# Side-chain swaps in a minibinder against a Streptomyces ankyrin repeat protein

This site poses a problem of mixed chemistry: an arginine-rich loop, small nonpolar groups, aromatic rings and exposed backbone all lie within reach of one binder. The target was an ankyrin repeat domain-containing protein from an unclassified Streptomyces, and the binder was a 63-residue minibinder with two helices joined by a loop. All structures and binding effects described here were computed, and none was measured.

Target sequence: MARPPPRDRPGDPHPGGGRGRPDGPLRRSTRRDPDLHEAAALGLLDRVAEFLAAGSVPADELTAAFWSACHGGQLSTARYLLSERVDLDWIGYGAATPLDIALTSRNEDLIAWLRTVGAPTRAELPPA

Starting binder sequence: QSPEEEKRLNKLLDEYKELREELKRKSYDYARDGGKPALSKEEYKRFNKKLDEILRQIKEVLA

Predicted starting complex, target first:
Amino acid sequence: MARPPPRDRPGDPHPGGGRGRPDGPLRRSTRRDPDLHEAAALGLLDRVAEFLAAGSVPADELTAAFWSACHGGQLSTARYLLSERVDLDWIGYGAATPLDIALTSRNEDLIAWLRTVGAPTRAELPPA
Amino acid sequence: QSPEEEKRLNKLLDEYKELREELKRKSYDYARDGGKPALSKEEYKRFNKKLDEILRQIKEVLA
């Protein structure tokens, strides 16, 4: 079971205009904000940092965001998330570890870095 | 950037999120119950391929 959604937070502000959002006062803006995992996959480091600063992100969500950064080939974001003690051995979506899914990104610097920090493929982990 | 690209981006993000959430739900037993998967390994690989394709399309829109 996924964690329950957060309760209505006190002081949930409606930012009037946001920081440098020029789409005007249209409530039905065509642009939606990425969630944590999308932001990680897209390398939107400022957005990821906002999620981490806003509250406690559970450890399993931090690890899933790390996996998503690896899926997106986002080395800088993955390095940022690793400082939060993620599980490099996590067998993620589709039975892929962070290194397994990073291999599909074709970002060689990310792949090399993951090797440097000891991230395994699924095949390198004990069998299930 | 353009309104058409923003609409396509939103659609792709929604598809990515829906597949990720579906795969999360179907992977739940695998992670929590000691690796008892709800789907076969081939089914999981197909879902991950779909996620990868959608992400590639998102990146192309953003490029």
């Amino acid at each position: 079971m996924a964690r329950p959604p957060p309760r209505d937070r006190p002081g949930d502000p409606h930012p009037g205009g946001g920081r440098g959002r020029p789409d005007g006062p249209l409530r039905r803006s065509t642009r939606r904000d990425p969630d944590l995992h999308e932001a990680a996959a897209l390398g939107l480091l400022d957005r990821v940092a906002e999620f981490l600063a806003a509250g406690s992100v559970p450890a399993d969500e931090l690890t899933a965001a790390f996996w998503s950064a690896c899926h997106g080939g986002q080395l800088s974001t993955a390095r940022y998330l690793l400082s939060e003690r993620v599980d490099l051995d996590w067998i993620g979506y589709g039975a892929a570890t962070p290194l397994d899914i990073a291999l599909t990104s074709r970002n060689e610097d990310l792949i090399a870095w993951l090797r440097t920090v000891g991230a395994p493929t699924r095949a390198e982990l004990p069998p299930a | 950037q353009s309104p058409e690209e923003e609409k396509r981006l939103n659609k792709l993000l929604d598809e990515y999120k829906e597949l990720r959430e579906e795969l999360k739900r179907k992977s739940y037993d695998y992670a929590r119950d000691g690796g008892k998967p709800a789907l076969s390994k081939e089914e999981y690989k197909r879902f991950n391929k779909k996620l990868d394709e959608i992400l590639r399309q998102i990146k192309e829109v953003l490029a």

Each design was made from, and compared with, the template, meaning the best design up to that point. Target residues are always labelled as such, and all others belong to the binder.

## 1. L23S

The predicted effect of L23S on binding was strongly positive. In helix 1, leucine had rested against target Y93. Serine kept that contact and added a hydrogen bond to the backbone of target G94. Elsewhere, N48 also bonded to that backbone, and K24 formed a salt bridge with target E61. A small polar side chain probably let the binder settle against this loop. This design became the template.

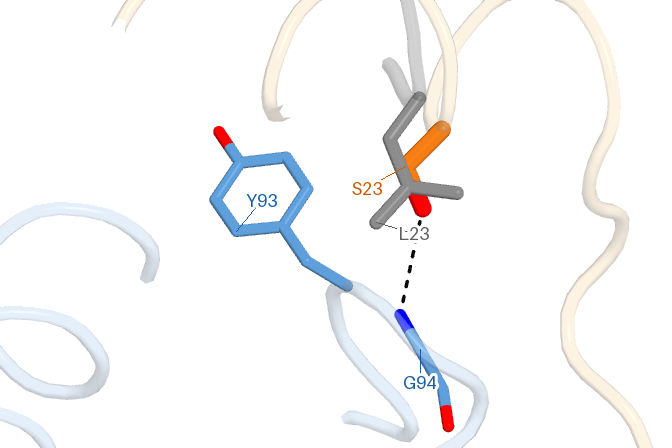
L23S beside target Y93 and G94, with the old side chain in gray, the new one in orange and target residues in blue. In every panel, a dashed line is a polar contact in that particular model; some don't hold up in repeat predictions, and the text doesn't count them.

## 2. P3A, Y16F and Y30W

Under P3A, Y16F and Y30W, predicted binding was far worse, and no reliable complex emerged. P3 and the loop residue Y30 had made little or no contact, whereas Y16 in helix 1 had hydrogen-bonded to target H71. Phenylalanine lacks the necessary hydroxyl, which made Y16F a plausible cause, though it was never tested alone.

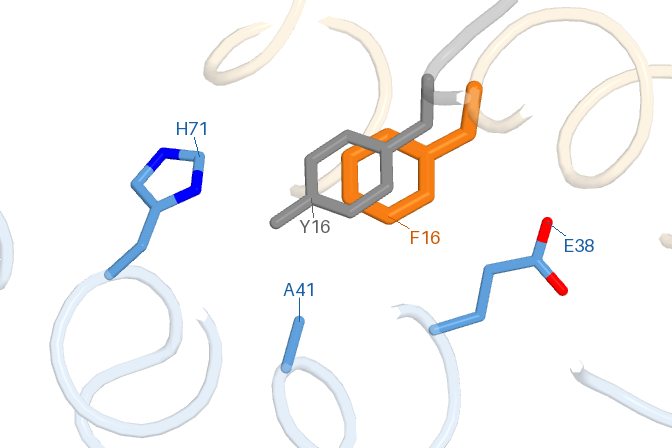
Y16F with target E38, A41 and H71.

## 3. E6I, R32Y and L55Q

The takeaway for E6I, R32Y and L55Q was that modelled binding deteriorated sharply, leaving the binder's placement uncertain. Early in helix 1, E6 had hydrogen-bonded to target S29 and the backbone of target T30, which an isoleucine side chain cannot do. In helix 2, L55 had lain against target A41 and H71, while the binder's R32 had no lasting partner. Either interface swap could have contributed.

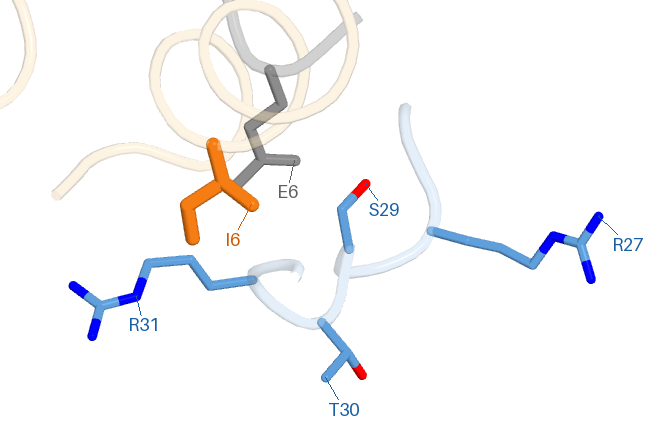
E6I with target R27, S29, T30 and R31.

## 4. L13I, A31V and D52Q

Benchmarked against the template, the design with L13I, A31V and D52Q ranked far lower for predicted binding and could not be placed with confidence. L13 had fitted against target R32 and E38, D52 had hydrogen-bonded to target H71, and A31 in the loop had no steady contact. Branching near the backbone at position 13 or extra length at 52 may have spoiled the fit.

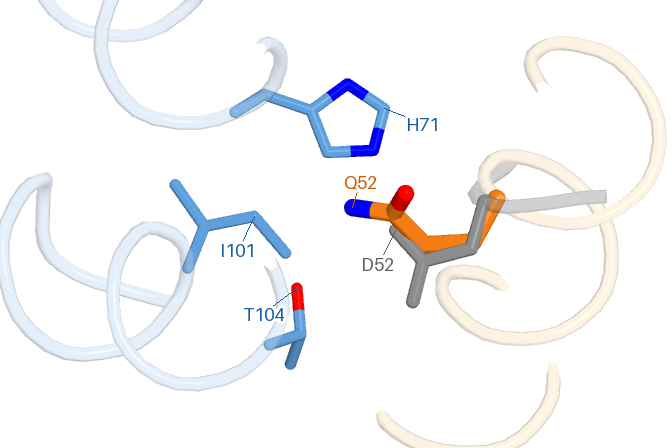
D52Q laid onto the template's pose, with target H71, I101 and T104.

## 5. N48I, L51F and D52N

With N48I, L51F and D52N applied, binding was predicted to be enhanced. All three sat in helix 2. I48 gave up the hydrogen bond to target G94 but stayed against it and reached the nonpolar target I101. F51 kept leucine's contacts with target W67 and H71, added target Y93, and made a backbone hydrogen bond to target H71. N52 retained the bond to target H71 and gained one to target T104.

An aromatic ring plausibly suited this aromatic patch, although no single swap could be credited. The design became the template, with L23S carried along.

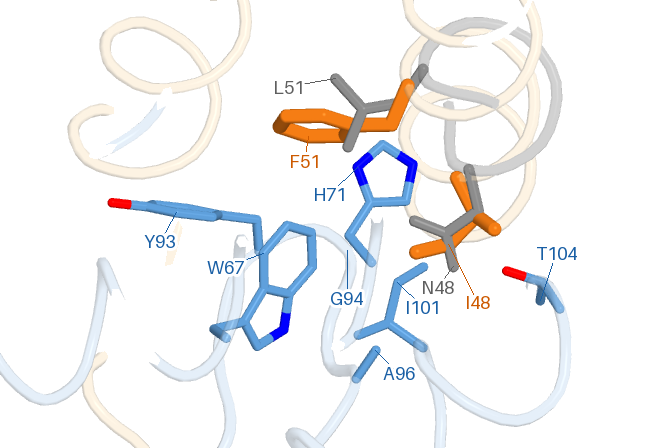
N48I and L51F with target W67, H71, Y93, G94, A96, I101 and T104.

## 6. L55Q

For L55Q, the predicted binding verdict was unfavorable. Glutamine kept leucine's contact with target H71 and also touched target G72, while E6 lost its hydrogen bonds to target S29 and T30. The added contact may not have repaid the cost of drawing a polar amide out of water.

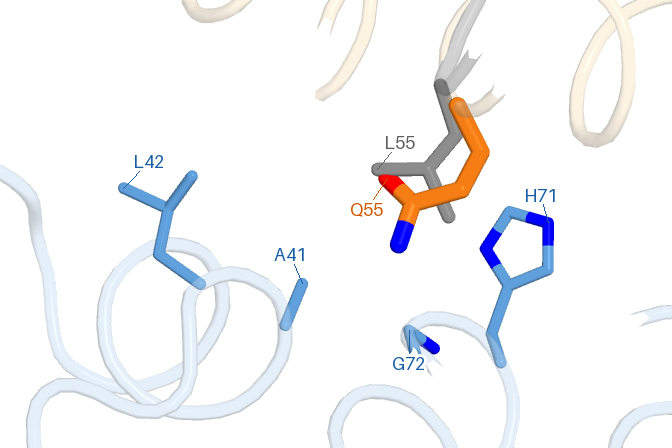
L55Q with target A41, L42, H71 and G72.

## 7. L13I, R20I and F51D

The computed effect of L13I, R20I and F51D on binding was strongly negative, with no trustworthy bound structure. R20I removed a side chain that had hydrogen-bonded to target H37 and Y93. F51D put a charge where a ring had sat among target W67, H71 and Y93, and L13I again reshaped the residue facing target R32 and E38. Each was a plausible liability, but their effects could not be separated.

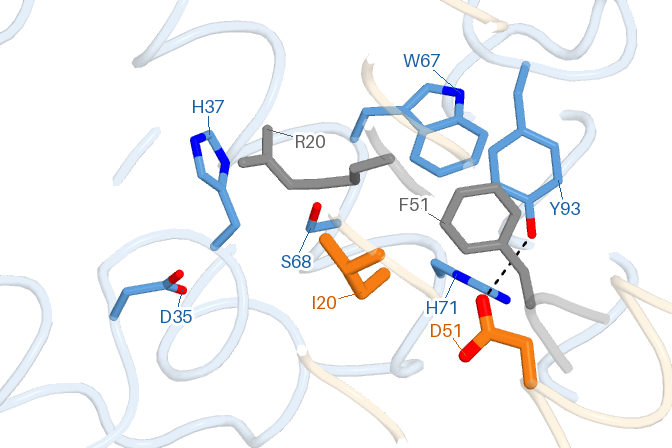
R20I and F51D with target D35, H37, W67, S68, H71 and Y93.

## 8. A38P

Under A38P, predicted binding was essentially unaffected. Neither residue at this loop position engaged the target consistently, and the loop apparently accommodated proline's rigidity. The backbone bond from F51 to target H71 disappeared without evident cost. The swap was not carried forward.

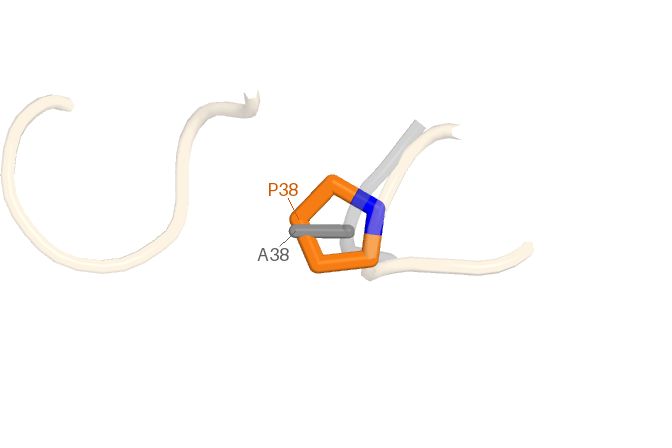
A38P, with no target residue near enough to be drawn.

## 9. R20Y

The takeaway for R20Y was a steep deterioration in predicted binding. Tyrosine at this helix 1 position still touched target H37 and Y93 and bonded to the latter, but lost arginine's hydrogen bond to target H37. In addition, S23 lost its bond to target G94, and F51 left target W67. A rigid ring in place of a flexible cation probably disturbed the surrounding fit, and a new salt bridge from K17 to target D35 did not compensate.

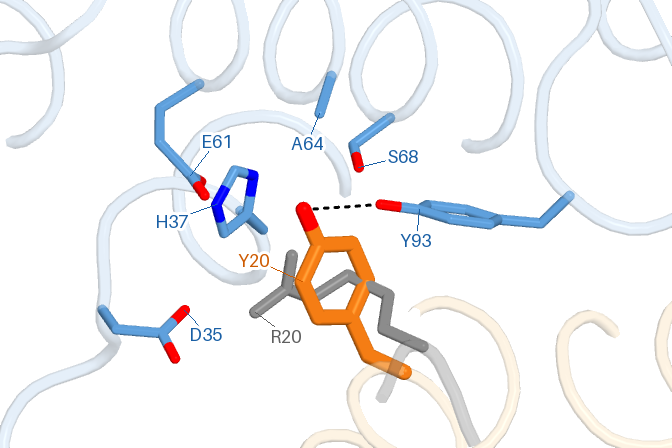
R20Y with target D35, H37, E61, A64, S68 and Y93.

## 10. Y44A, I48L and Q57E

Set against the template, the design with Y44A, I48L and Q57E in helix 2 ranked about equally for predicted binding. Alanine surrendered most of tyrosine's contact with target G94 and A95. L48 stayed on target G94 and exchanged target I101 for target A96, while position 57 remained unengaged. The bonds from R20 to target H37 and from N52 to target T104 also vanished, suggesting that neither was essential. The template was retained.

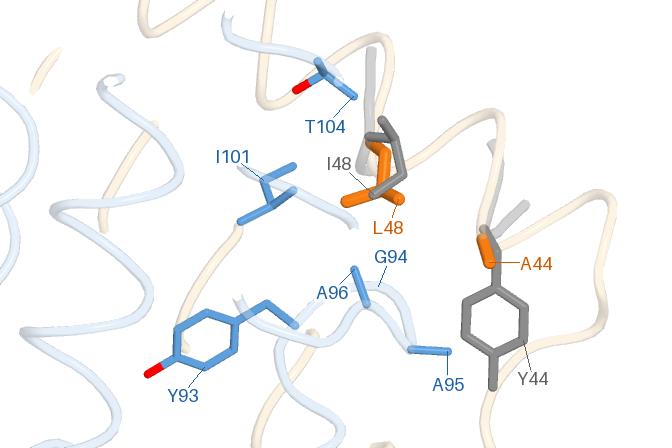
I48L and Y44A with target Y93, G94, A95, A96, I101 and T104.

## 11. L9F, L55H and L62A

With L9F, L55H and L62A applied, binding was expected to be reduced. F9 lay against target R31 as leucine had, and H55 touched target A41 and G72 as well as target H71. A62 no longer reached target L42, and K59 lost its bond to the backbone of target G72. Lost nonpolar contact at 62 or added polarity at 55 could have explained the decline.

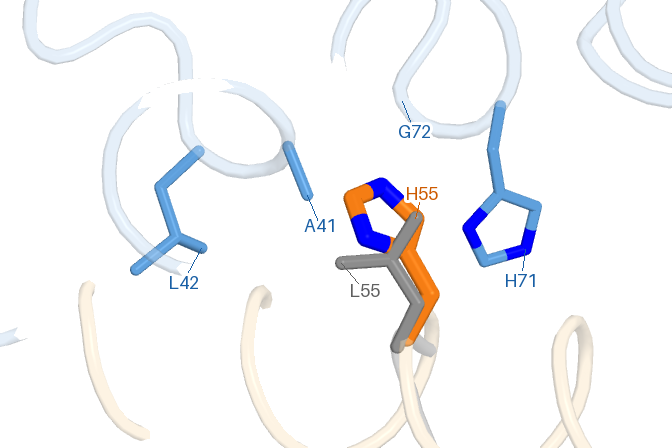
L55H with target A41, L42, H71 and G72.

## 12. L9P, R20A and Y30F

For L9P, R20A and Y30F, the computed binding verdict was strongly unfavorable. A20 still touched target Y93 but made none of arginine's hydrogen bonds. P9 stayed against target R31, yet proline tends to distort helices, perhaps explaining why nearby E6 lost its bonds to target S29 and T30. Position 30 went from grazing target A128 to resting on target R122. The damage could not be assigned to one swap.

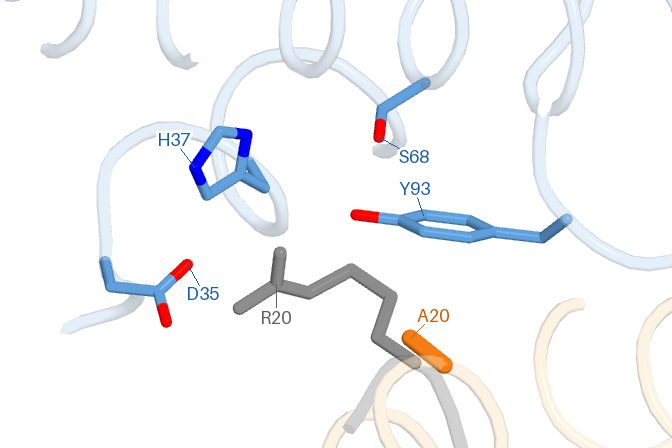
R20A with target D35, H37, S68 and Y93.

## 13. E5D, D33A and Y44R

The predicted effect of E5D, D33A and Y44R on binding was roughly neutral. Positions 5 and 33 had no lasting contacts before or after. R44 kept target A95, left target G94 and approached the like-charged target R122. New contacts from L39 and F47 to target G94 may have offset any repulsion. None of these swaps was kept.

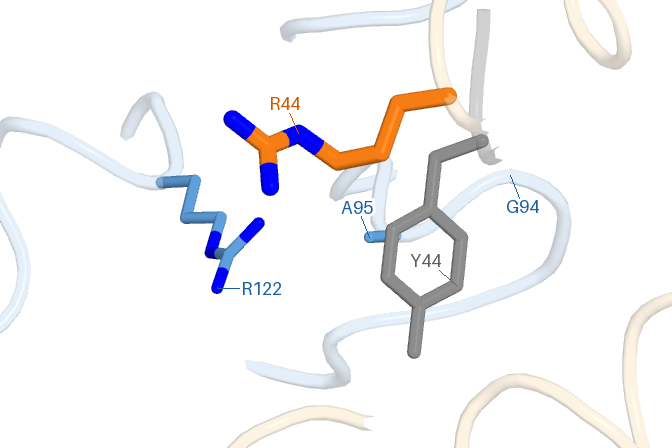
Y44R with target G94, A95 and R122.

## 14. L55N

Under L55N, modelled binding was worse. Asparagine still touched target H71, but Y16 shifted its hydrogen bond from target H71 to target S68, and I58 lost contact with target L42. Together with L55Q, this suggested that position 55 preferred a nonpolar side chain to an amide of either length.

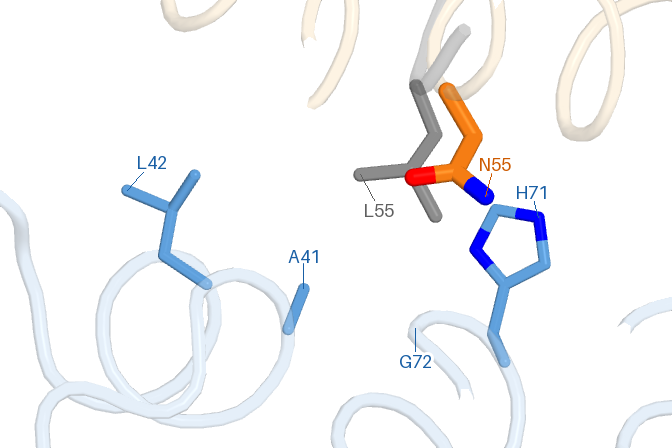
L55N with target A41, L42, H71 and G72.

## 15. D33A

The takeaway for D33A was that predicted binding held about steady. The loop aspartate had no regular partner, and alanine only brushed target A128, so this charge seemed to matter little. Contacts elsewhere shifted in both directions, and the template stayed unchanged.

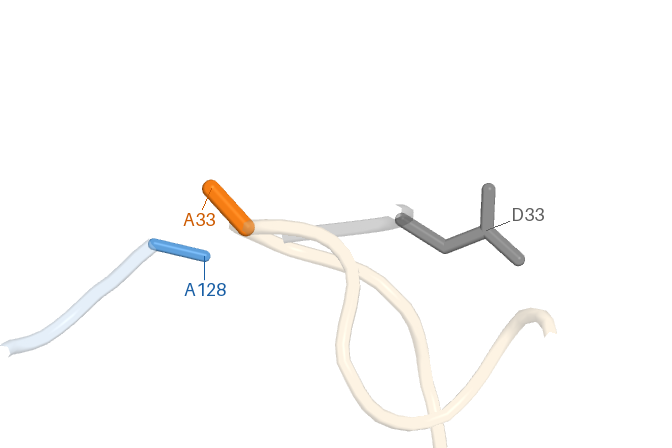
D33A near target A128, with the old binder laid onto the new pose.

## 16. Y30H, I58Q and L62V

Compared with the template, the design with Y30H, I58Q and L62V ranked far lower for predicted binding and gave no dependable complex. Y30 had been marginal, whereas I58 and L62, at the end of helix 2, had both leaned on target L42. Making one polar and shortening the other probably undermined that hydrophobic contact, although neither swap was isolated.

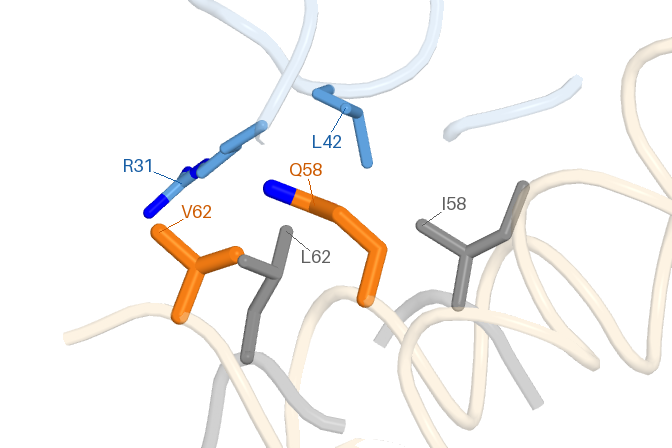
L62V and I58Q laid onto the template's pose, with target R31 and L42.

## 17. L62F

With L62F applied, binding was predicted to be broadly maintained. Phenylalanine preserved the contact with target L42 and extended to target R31 and L44. The position apparently had room for a larger hydrophobic group, but the extra contacts brought no clear benefit, and the swap was not adopted.

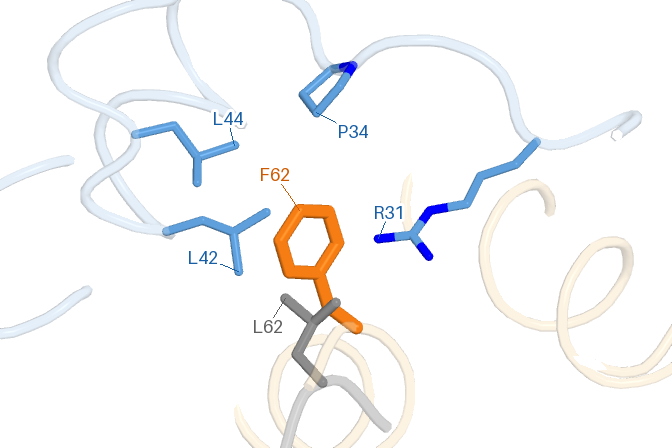
L62F with target R31, P34, L42 and L44.

## The best design and what the predictions favored

Design 5, carrying L23S, N48I, L51F and D52N, was the best overall. Its predicted binding was far better than that of the starting binder, and its interface was modelled with confidence.

Final binder sequence: QSPEEEKRLNKLLDEYKELREESKRKSYDYARDGGKPALSKEEYKRFIKKFNEILRQIKEVLA

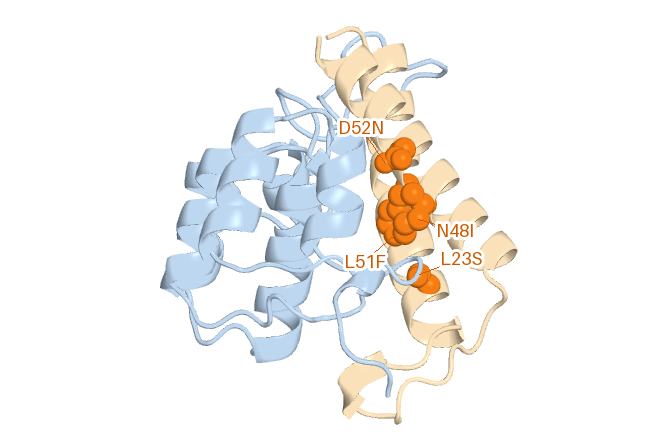
The final complex, with the target in pale blue, the binder in pale orange and side chains that differ from the start as orange spheres.

Along helix 1, the predictions favored well-placed polar groups. Single swaps supported a small hydrogen-bonding serine at 23, beside the backbone of target G94, and arginine at 20, against target H37 and Y93. Support for keeping E6, L13 and Y16 came only from combined swaps. N10 and D14 also engaged the target's arginine-rich loop but were never varied.

Along helix 2, the predictions favored a mostly nonpolar face: an aliphatic residue at 48, phenylalanine at 51 among the target's aromatic rings, leucine at 55 against target H71, and sizeable hydrophobic residues at 58 and 62 over target L42. Asparagine at 52 supplied hydrogen bonds alongside them, though the gain at 48, 51 and 52 was shown only jointly. Positions 33, 38 and 44 tolerated the swaps tried.

The clearest choices to avoid were tyrosine at 20 and an amide at 55. With less certainty, the predictions also disfavored proline at 9, a negative charge at 51, and polar or shortened side chains facing target L42.